The target is the Nucleoporin Nup54 alpha-helical domain-containing protein from Neocallimastix californiae, possibly a single domain of it.

Target sequence: MNVFKILNTLPLLENYNNDINEWIEELTELFELWNIKEQERRFILCKECVNKEIRYVLDELKEKNNQVPSLKEIKIALEEYLEITSSVKYWNLINLKINSNESISNFNYKYLRKYNDIDSNIKKLITVNNYVNSIRSRIYPCLRILEEEIEDIKEAIKYAEKVERIEKKLNLNLNNIYKNNKME

Starting minibinder: MKKFEKNRQKRKEMRELFKELDKVLKKLAKAIENGEDPETIKTLASEIEFIIAAIDKLRKQLKS

The two are predicted to dock like this:
């Protein structure tokens, strides 16, 4: 067992940017991959995934239980401590931003996953302008969405992918034209 | 330890802001569903923006 490889692959948990369920699932997959069955070792690895504040919460849980807590008990305790609410999911979505080298298609997959996890009554409050802000570094798709006055967020998401495909086609054609003219 | 306790207090404040944000989000959704007047909707939207700004400020402080 390579300890450095395990430590480098640990899924980290941050207070307000992480899905606790997803974190637990990733840990379980890691433990199965590396055949880590001992509860004490699993607990030590969980503590390596978190900051000092959350580590303190885990230590208190162990002390209260007088035994090493299970992943299920850890999940429940962290959800209670972090008070994960609809507003946390809302905040995480409106602050999600496309990376400079990320395609709109890949970003939209992540965005829709988070969007669909939001409570239906709160989902109504998420607007096309919120989505445009998430991809605002991609100026042309944003301008086209606003120009078309698209009001449905799922239509805006789909349209942004279409605009990106068209833009890539145009850039390829322009590069070919420029390259041919330069040789002449 | 003092840095740990300062950060713990800020995280507690941030959780209270998320609780307040949850209440205002639900109020706004209900106000829109009920067709309440534009002034009420504008006020609730402004409260949401204020709360989000406060959360963003605390998050930046925790990352530094």
């Amino acid at each position: 067992m390579n300890v450095f490889k395990i430590l480098n692959t640990l899924p980290l948990l941050e207070n307000y940017n992480n899905d606790i369920n997803e974190w637990i699932e990733e840990l379980t997959e890691l433990f199965e991959l590396w055949n880590i069955k001992e509860q004490e070792r699993r607990f030590i690895l969980c503590k390596e995934c978190v900051n000092k504040e959350i580590r303190y919460v885990l230590d208190e849980l162990k002390e209260k239980n007088n035994q090493v807590p299970s992943l299920k008990e850890i999940k429940i305790a962290l959800e209670e401590y972090l008070e994960i609410t609809s507003s946390v999911k809302y905040w995480n979505l409106i602050n999600l931003k496309i990376n400079s080298n990320e395609s709109i298609s890949n970003f939209n997959y992540k965005y829709l996953r988070k969007y669909n996890d939001i409570d239906s009554n709160i989902k109504k409050l998420i607007t096309v302008n919120n989505y445009v802000n998430s991809i605002r570094s991609r100026i042309y798709p944003c301008l086209r969405i606003l120009e078309e006055e698209i009001e449905d967020i799922k239509e805006a998401i789909k349209y942004a992918e279409k605009v990106e495909r068209i833009e890539k086609k145009l850039n390829l054609n322009l590069n070919n034209i420029y390259k041919n003219n330069k040789m002449e | 330890m003092k840095k740990f306790e300062k950060n713990r207090q800020k995280r507690k404040e941030m959780r209270e802001l998320f609780k307040e944000l949850d209440k205002v989000l639900k109020k706004l959704a209900k106000a829109i569903e009920n067709g309440e007047d534009p002034e009420t909707i504008k006020t609730l939207a402004s409260e949401i923006e204020f709360i989000i700004a406060a959360i963003d400020k605390l998050r930046k402080q925790l990352k530094s």

All structures and outcomes described here were predicted by computation, and none was measured in an experiment.

Versus the starting design, which served as the baseline, the F18Y mutant was predicted to be by far the weaker binder. Phe18, in the binder's first helix, had rested against the target's Ser87, Val88 and Trp91 and made a backbone hydrogen bond with Ser87. With tyrosine there, no reliable binding arrangement emerged. Tyrosine adds only a hydroxyl, so the site may have lacked room for it, or a partner to repay the cost of burying a polar group.

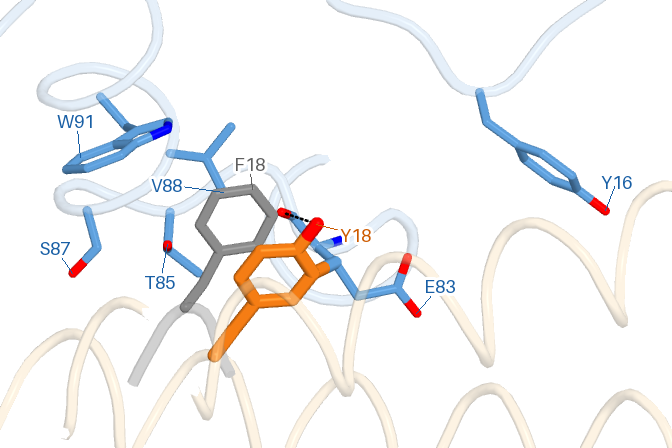
F18Y near the target's Ser87, Val88 and Trp91, with the old side chain gray, the new one orange and target residues blue. Each close-up shows one of several predicted models, with close polar atoms joined by dashes; only those that persist from model to model count as bonds in the text.

Predicted binding to the target under R11Y was improved. Arg11, earlier in the same helix, had only grazed the target's loop residue Tyr16, whereas the new tyrosine lay against the target's Asn15. A ring offers a broad surface with less flexibility to lose on binding, which may have suited this edge of the interface. The mutant became the baseline.

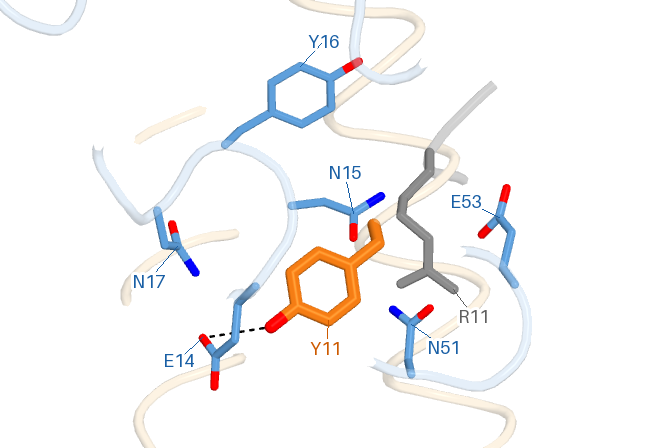
R11Y beside the target's Asn15, Tyr16 and Asn17.

It seemed that F18K/L21I left computed affinity far lower. Both mutations altered first-helix residues that had touched the target's Ser87, and the mutant could not be placed with confidence. Putting a charge against the target's Val88 and Trp91 was a plausible cost, but isoleucine also fits helices less readily than leucine, and the two effects could not be separated.

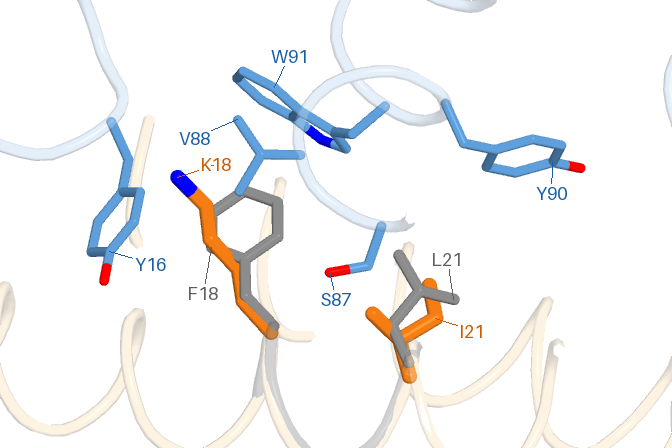
F18K/L21I laid onto the earlier design's pose, with the target's Ser87, Val88, Tyr90 and Trp91.

Had L25W been adopted, the target would have been held much more weakly, according to the prediction. The binder's Leu25 had nestled among the target's Ser87, Tyr90, Ile122 and Leu125, bridging separate helical stretches. The mutant yielded no dependable complex, suggesting that tryptophan's double ring was too bulky for that space.

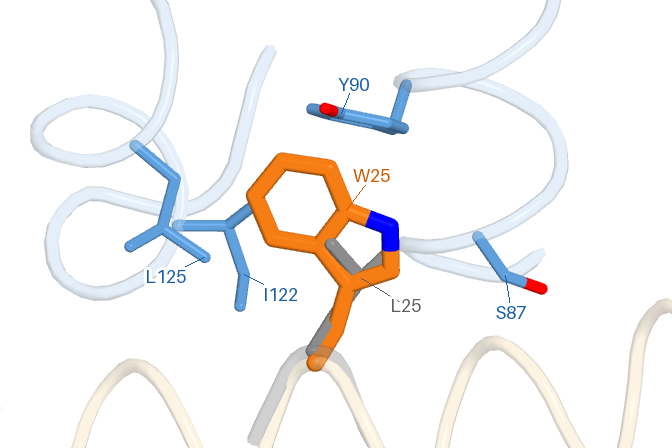
L25W laid onto the earlier design's pose, among the target's Ser87, Tyr90, Ile122 and Leu125.

The F18M/L25W mutant was expected to bind far less tightly than the baseline. It replaced both the ring against the target's Trp91 and the leucine against its Tyr90 and Ile122, and again its placement was uncertain. Because L25W had done as much alone, this result said little about methionine.

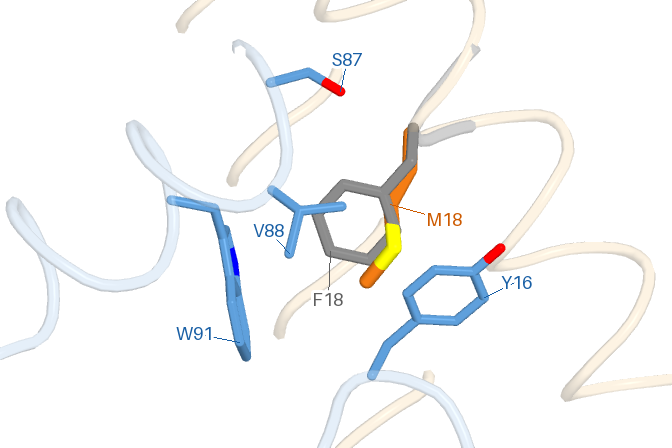
F18M from the double mutant, laid onto the earlier design's pose near the target's Ser87, Val88 and Trp91.

The computed verdict was that F18I greatly weakened binding. No convincing interface formed, although isoleucine is thoroughly nonpolar. It is shorter than phenylalanine and branches next to the backbone, so it may have failed to reach across the target's Val88 and Trp91. Hydrophobicity alone was apparently insufficient here.

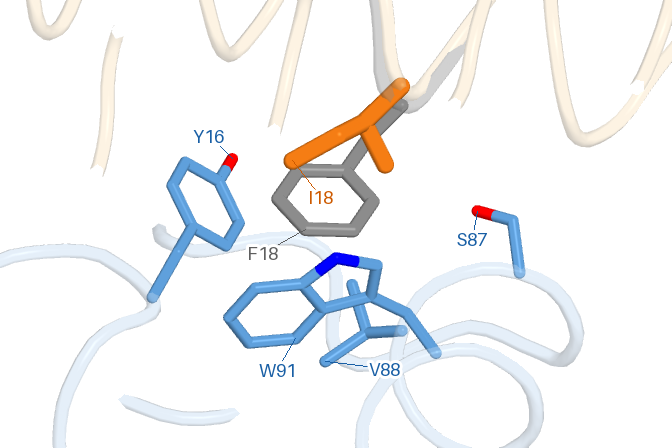
F18I laid onto the earlier design's pose, facing the target's Ser87, Val88 and Trp91.

Versus the baseline, the L25K mutant was modelled as much the weaker binder. Leucine's contacts gave way to no trustworthy arrangement. Lysine would have brought a positive charge among the target's Tyr90, Ile122 and Leu125, probably stripping it of water with no acidic partner in return.

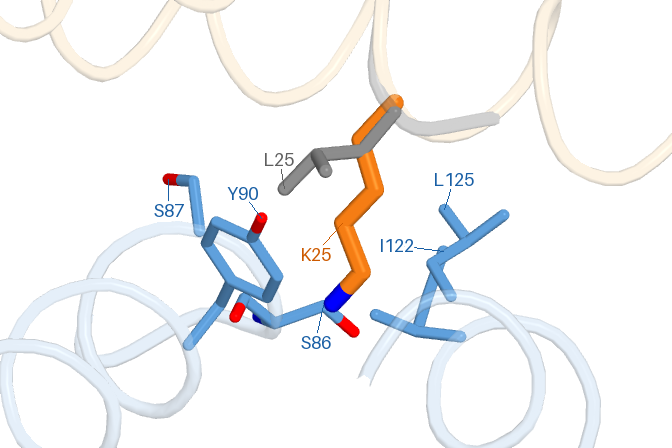
L25K laid onto the earlier design's pose, near the target's Tyr90, Ile122 and Leu125.

Predicted binding under L25F was severely impaired. Phenylalanine kept the position nonpolar, yet this mutant also lacked a credible bound structure. Together with the tryptophan and lysine results, this suggested that the hollow by the target's Tyr90 and Ile122 selected for shape as well as chemistry, preferring a compact aliphatic group to a flat ring.

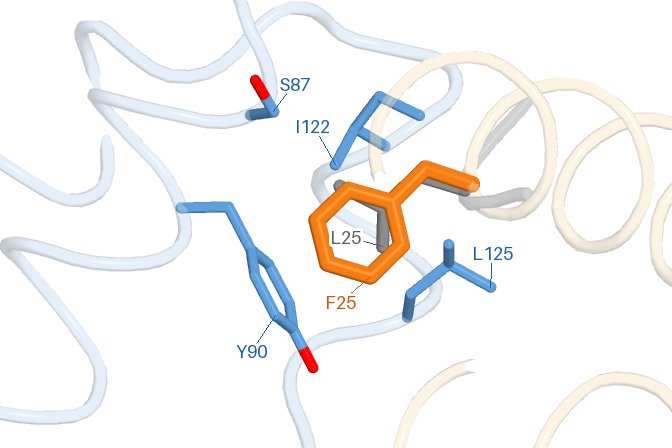
L25F laid onto the earlier design's pose, with the target's Ser87, Tyr90, Ile122 and Leu125.

It appeared that L21F left modelled affinity lower. The binder's Leu21 had touched the target's Ser87, and phenylalanine reached further, to Tyr90 and Trp91 as well. However, the hydrogen bond from the binder's Asp56 to Trp91 disappeared. The ring may have crowded the tryptophan, showing how added contact in one place can cost an interaction elsewhere.

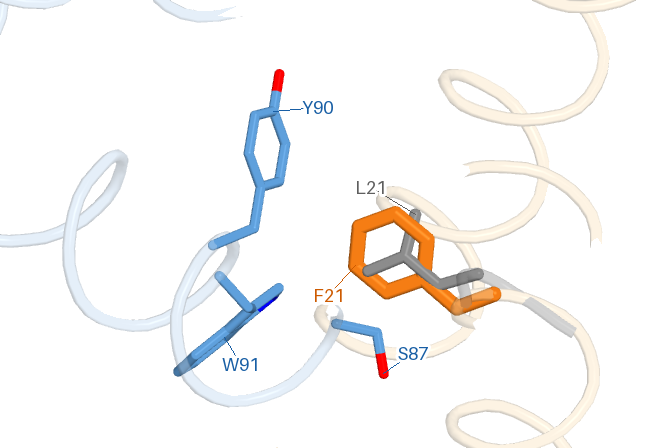
L21F next to the target's Ser87, Tyr90 and Trp91.

With D56N adopted, the target was expected to be held more tightly. Asp56, in the binder's second helix, had hydrogen-bonded to the target's Trp91. Asparagine kept that bond and added one to the target's Asn95. An amide can both donate and accept hydrogen bonds, and costs less to bury than a carboxylate, which plausibly explained the gain.

The binder also shifted. Its Phe4 and Arg8 met the target's Tyr56, its Tyr11 moved from the target's Asn15 to Lys52, and its Lys19 lost a salt bridge with the target's Glu83. These changes may have contributed too. The mutant, now carrying R11Y/D56N, became the baseline.

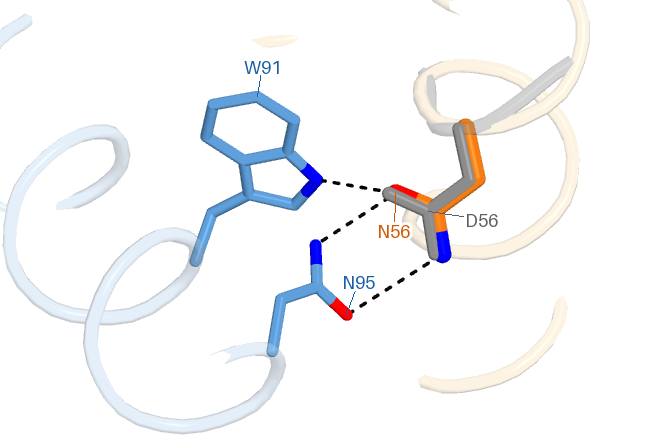
D56N with the target's Trp91 and Asn95, the old binder laid onto the new pose.

Taken alone, K26Q was predicted to give a mutant that bound about as tightly as the baseline. Lys26, in the binder's first helix, had only brushed the target's Asn121 and Ile122, while glutamine formed a hydrogen bond with Asn121. The binder moved again, bringing Tyr11 to the target's Tyr16 and giving up the contacts with the target's Tyr56 and Lys52. Gains and losses may have cancelled, or the new bond may merely have replaced one to water. The mutation was not kept.

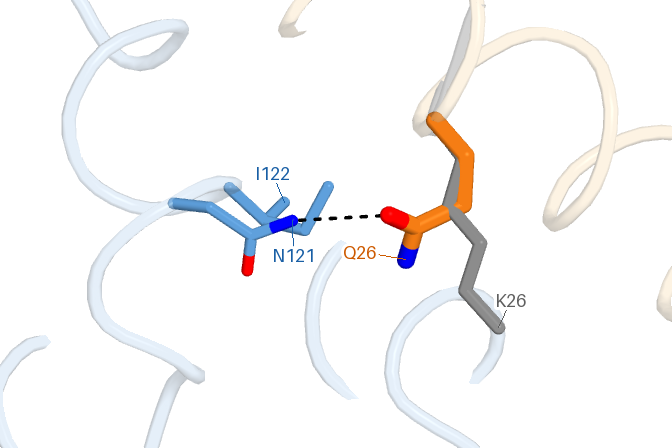
K26Q by the target's Asn121 and Ile122, the old binder laid onto the new pose.

The modelling indicated that R15K/R59D strengthened binding. In the baseline, the binder's first-helix Arg15 had formed a salt bridge with the target's Glu60 and leaned on its Tyr81, whereas lysine only skimmed the target's Leu82 and Glu83. In the second helix, Asp59 lay against the target's Trp91, as arginine had. The binder repositioned, with Tyr11 settling on the target's Tyr16 and the contacts with the target's Tyr56 and Lys52 falling away. These contacts did not explain the improvement, and neither mutation was tested separately. Both joined the baseline.

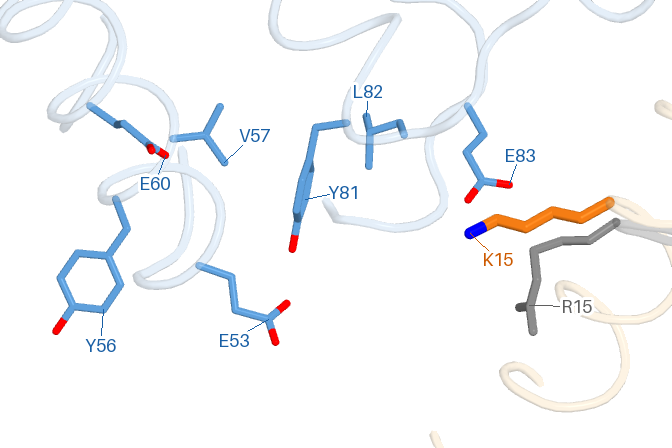
R15K from the double mutant, with the target's Glu60, Tyr81, Leu82 and Glu83.

Versus this baseline, the F18M mutant was predicted to be about an equally good binder. Methionine retained the backbone hydrogen bond with the target's Ser87 and the packing on Val88 and Trp91, losing only the packing on Ser87. Long, unbranched and nonpolar, it could presumably follow the surface that phenylalanine had covered. An aromatic ring was therefore not essential, at least in this background, but with nothing gained Phe18 stayed.

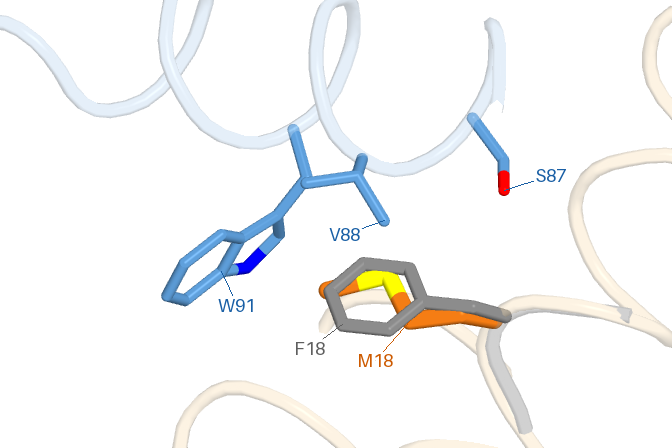
F18M against the target's Ser87, Val88 and Trp91.

Computed binding under Y11F/L28Y was impaired. Without its hydroxyl, binder residue 11 had no consistent contact in place of the one with the target's Tyr16. Further along the first helix, Tyr28 touched the target's Leu125, as leucine had. The binder shifted so that its Ala29 made a backbone hydrogen bond with the target's Asn121 and its Ile32 met the target's Asn121 and Lys124, but Leu25 and Ala29 both came away from Leu125. Peripheral gains may not have repaid the lost central packing, though neither mutation could be singled out. The pair was dropped.

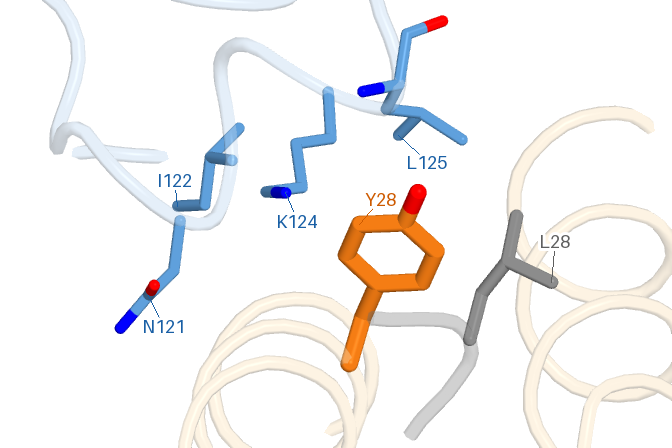
L28Y from the double mutant, near the target's Asn121, Ile122, Lys124 and Leu125.

It seemed that F18W/A29I left predicted affinity far lower. The binder's Trp18 kept the backbone hydrogen bond with the target's Ser87 and still touched Val88 and Trp91, but no longer packed against Ser87. The binder's Ile29 reached the target's Asn121 and Ile122 in addition to Leu125, which alanine had touched. Meanwhile the binder moved, and Leu25 lost its hold on Ile122 and Leu125. Either enlarged side chain, or both, may have levered that leucine out of place.

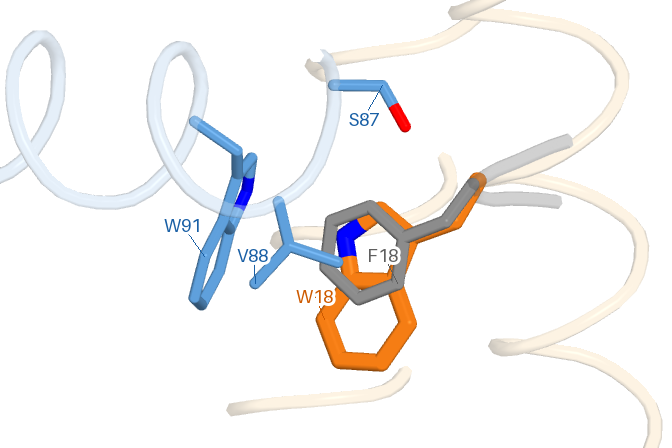
F18W from the double mutant, with the target's Ser87, Val88 and Trp91.

The best design overall carried R11Y/R15K/D56N/R59D. It was predicted to bind far better than the starting design, with a confidently modelled interface.

Final minibinder: MKKFEKNRQKYKEMKELFKELDKVLKKLAKAIENGEDPETIKTLASEIEFIIAAINKLDKQLKS

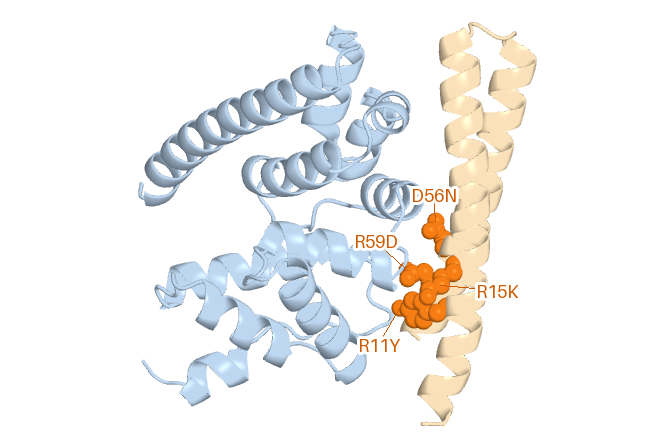
The final complex, with the target pale blue, the binder pale orange and the side chains that differ from the start as orange spheres.

The predictions favored a binder anchored by two closely fitted nonpolar side chains. Position 18, against the target's Ser87, Val88 and Trp91, suited phenylalanine or methionine. Position 25, among the target's Tyr90, Ile122 and Leu125, did best with leucine. Around them, the binder's Leu21 met the target's Ser87, its Leu28 and Ala29 covered Leu125, and its Ile52 and Ile55 rested on Ile94 and Trp91, respectively.

The predicted gains came from outside those anchors: tyrosine at binder position 11, which ended beside the target's Tyr16, a neutral amide at 56 bonding to the target's Trp91 and Asn95, and Lys15 with Asp59 as a pair. The predictions argued against tyrosine or isoleucine at 18, a ring or lysine at 25, and phenylalanine at 21. They also disfavored combinations that added bulk at 28 or 29 and drew Leu25 away from the target's Leu125, even when new contacts formed nearby.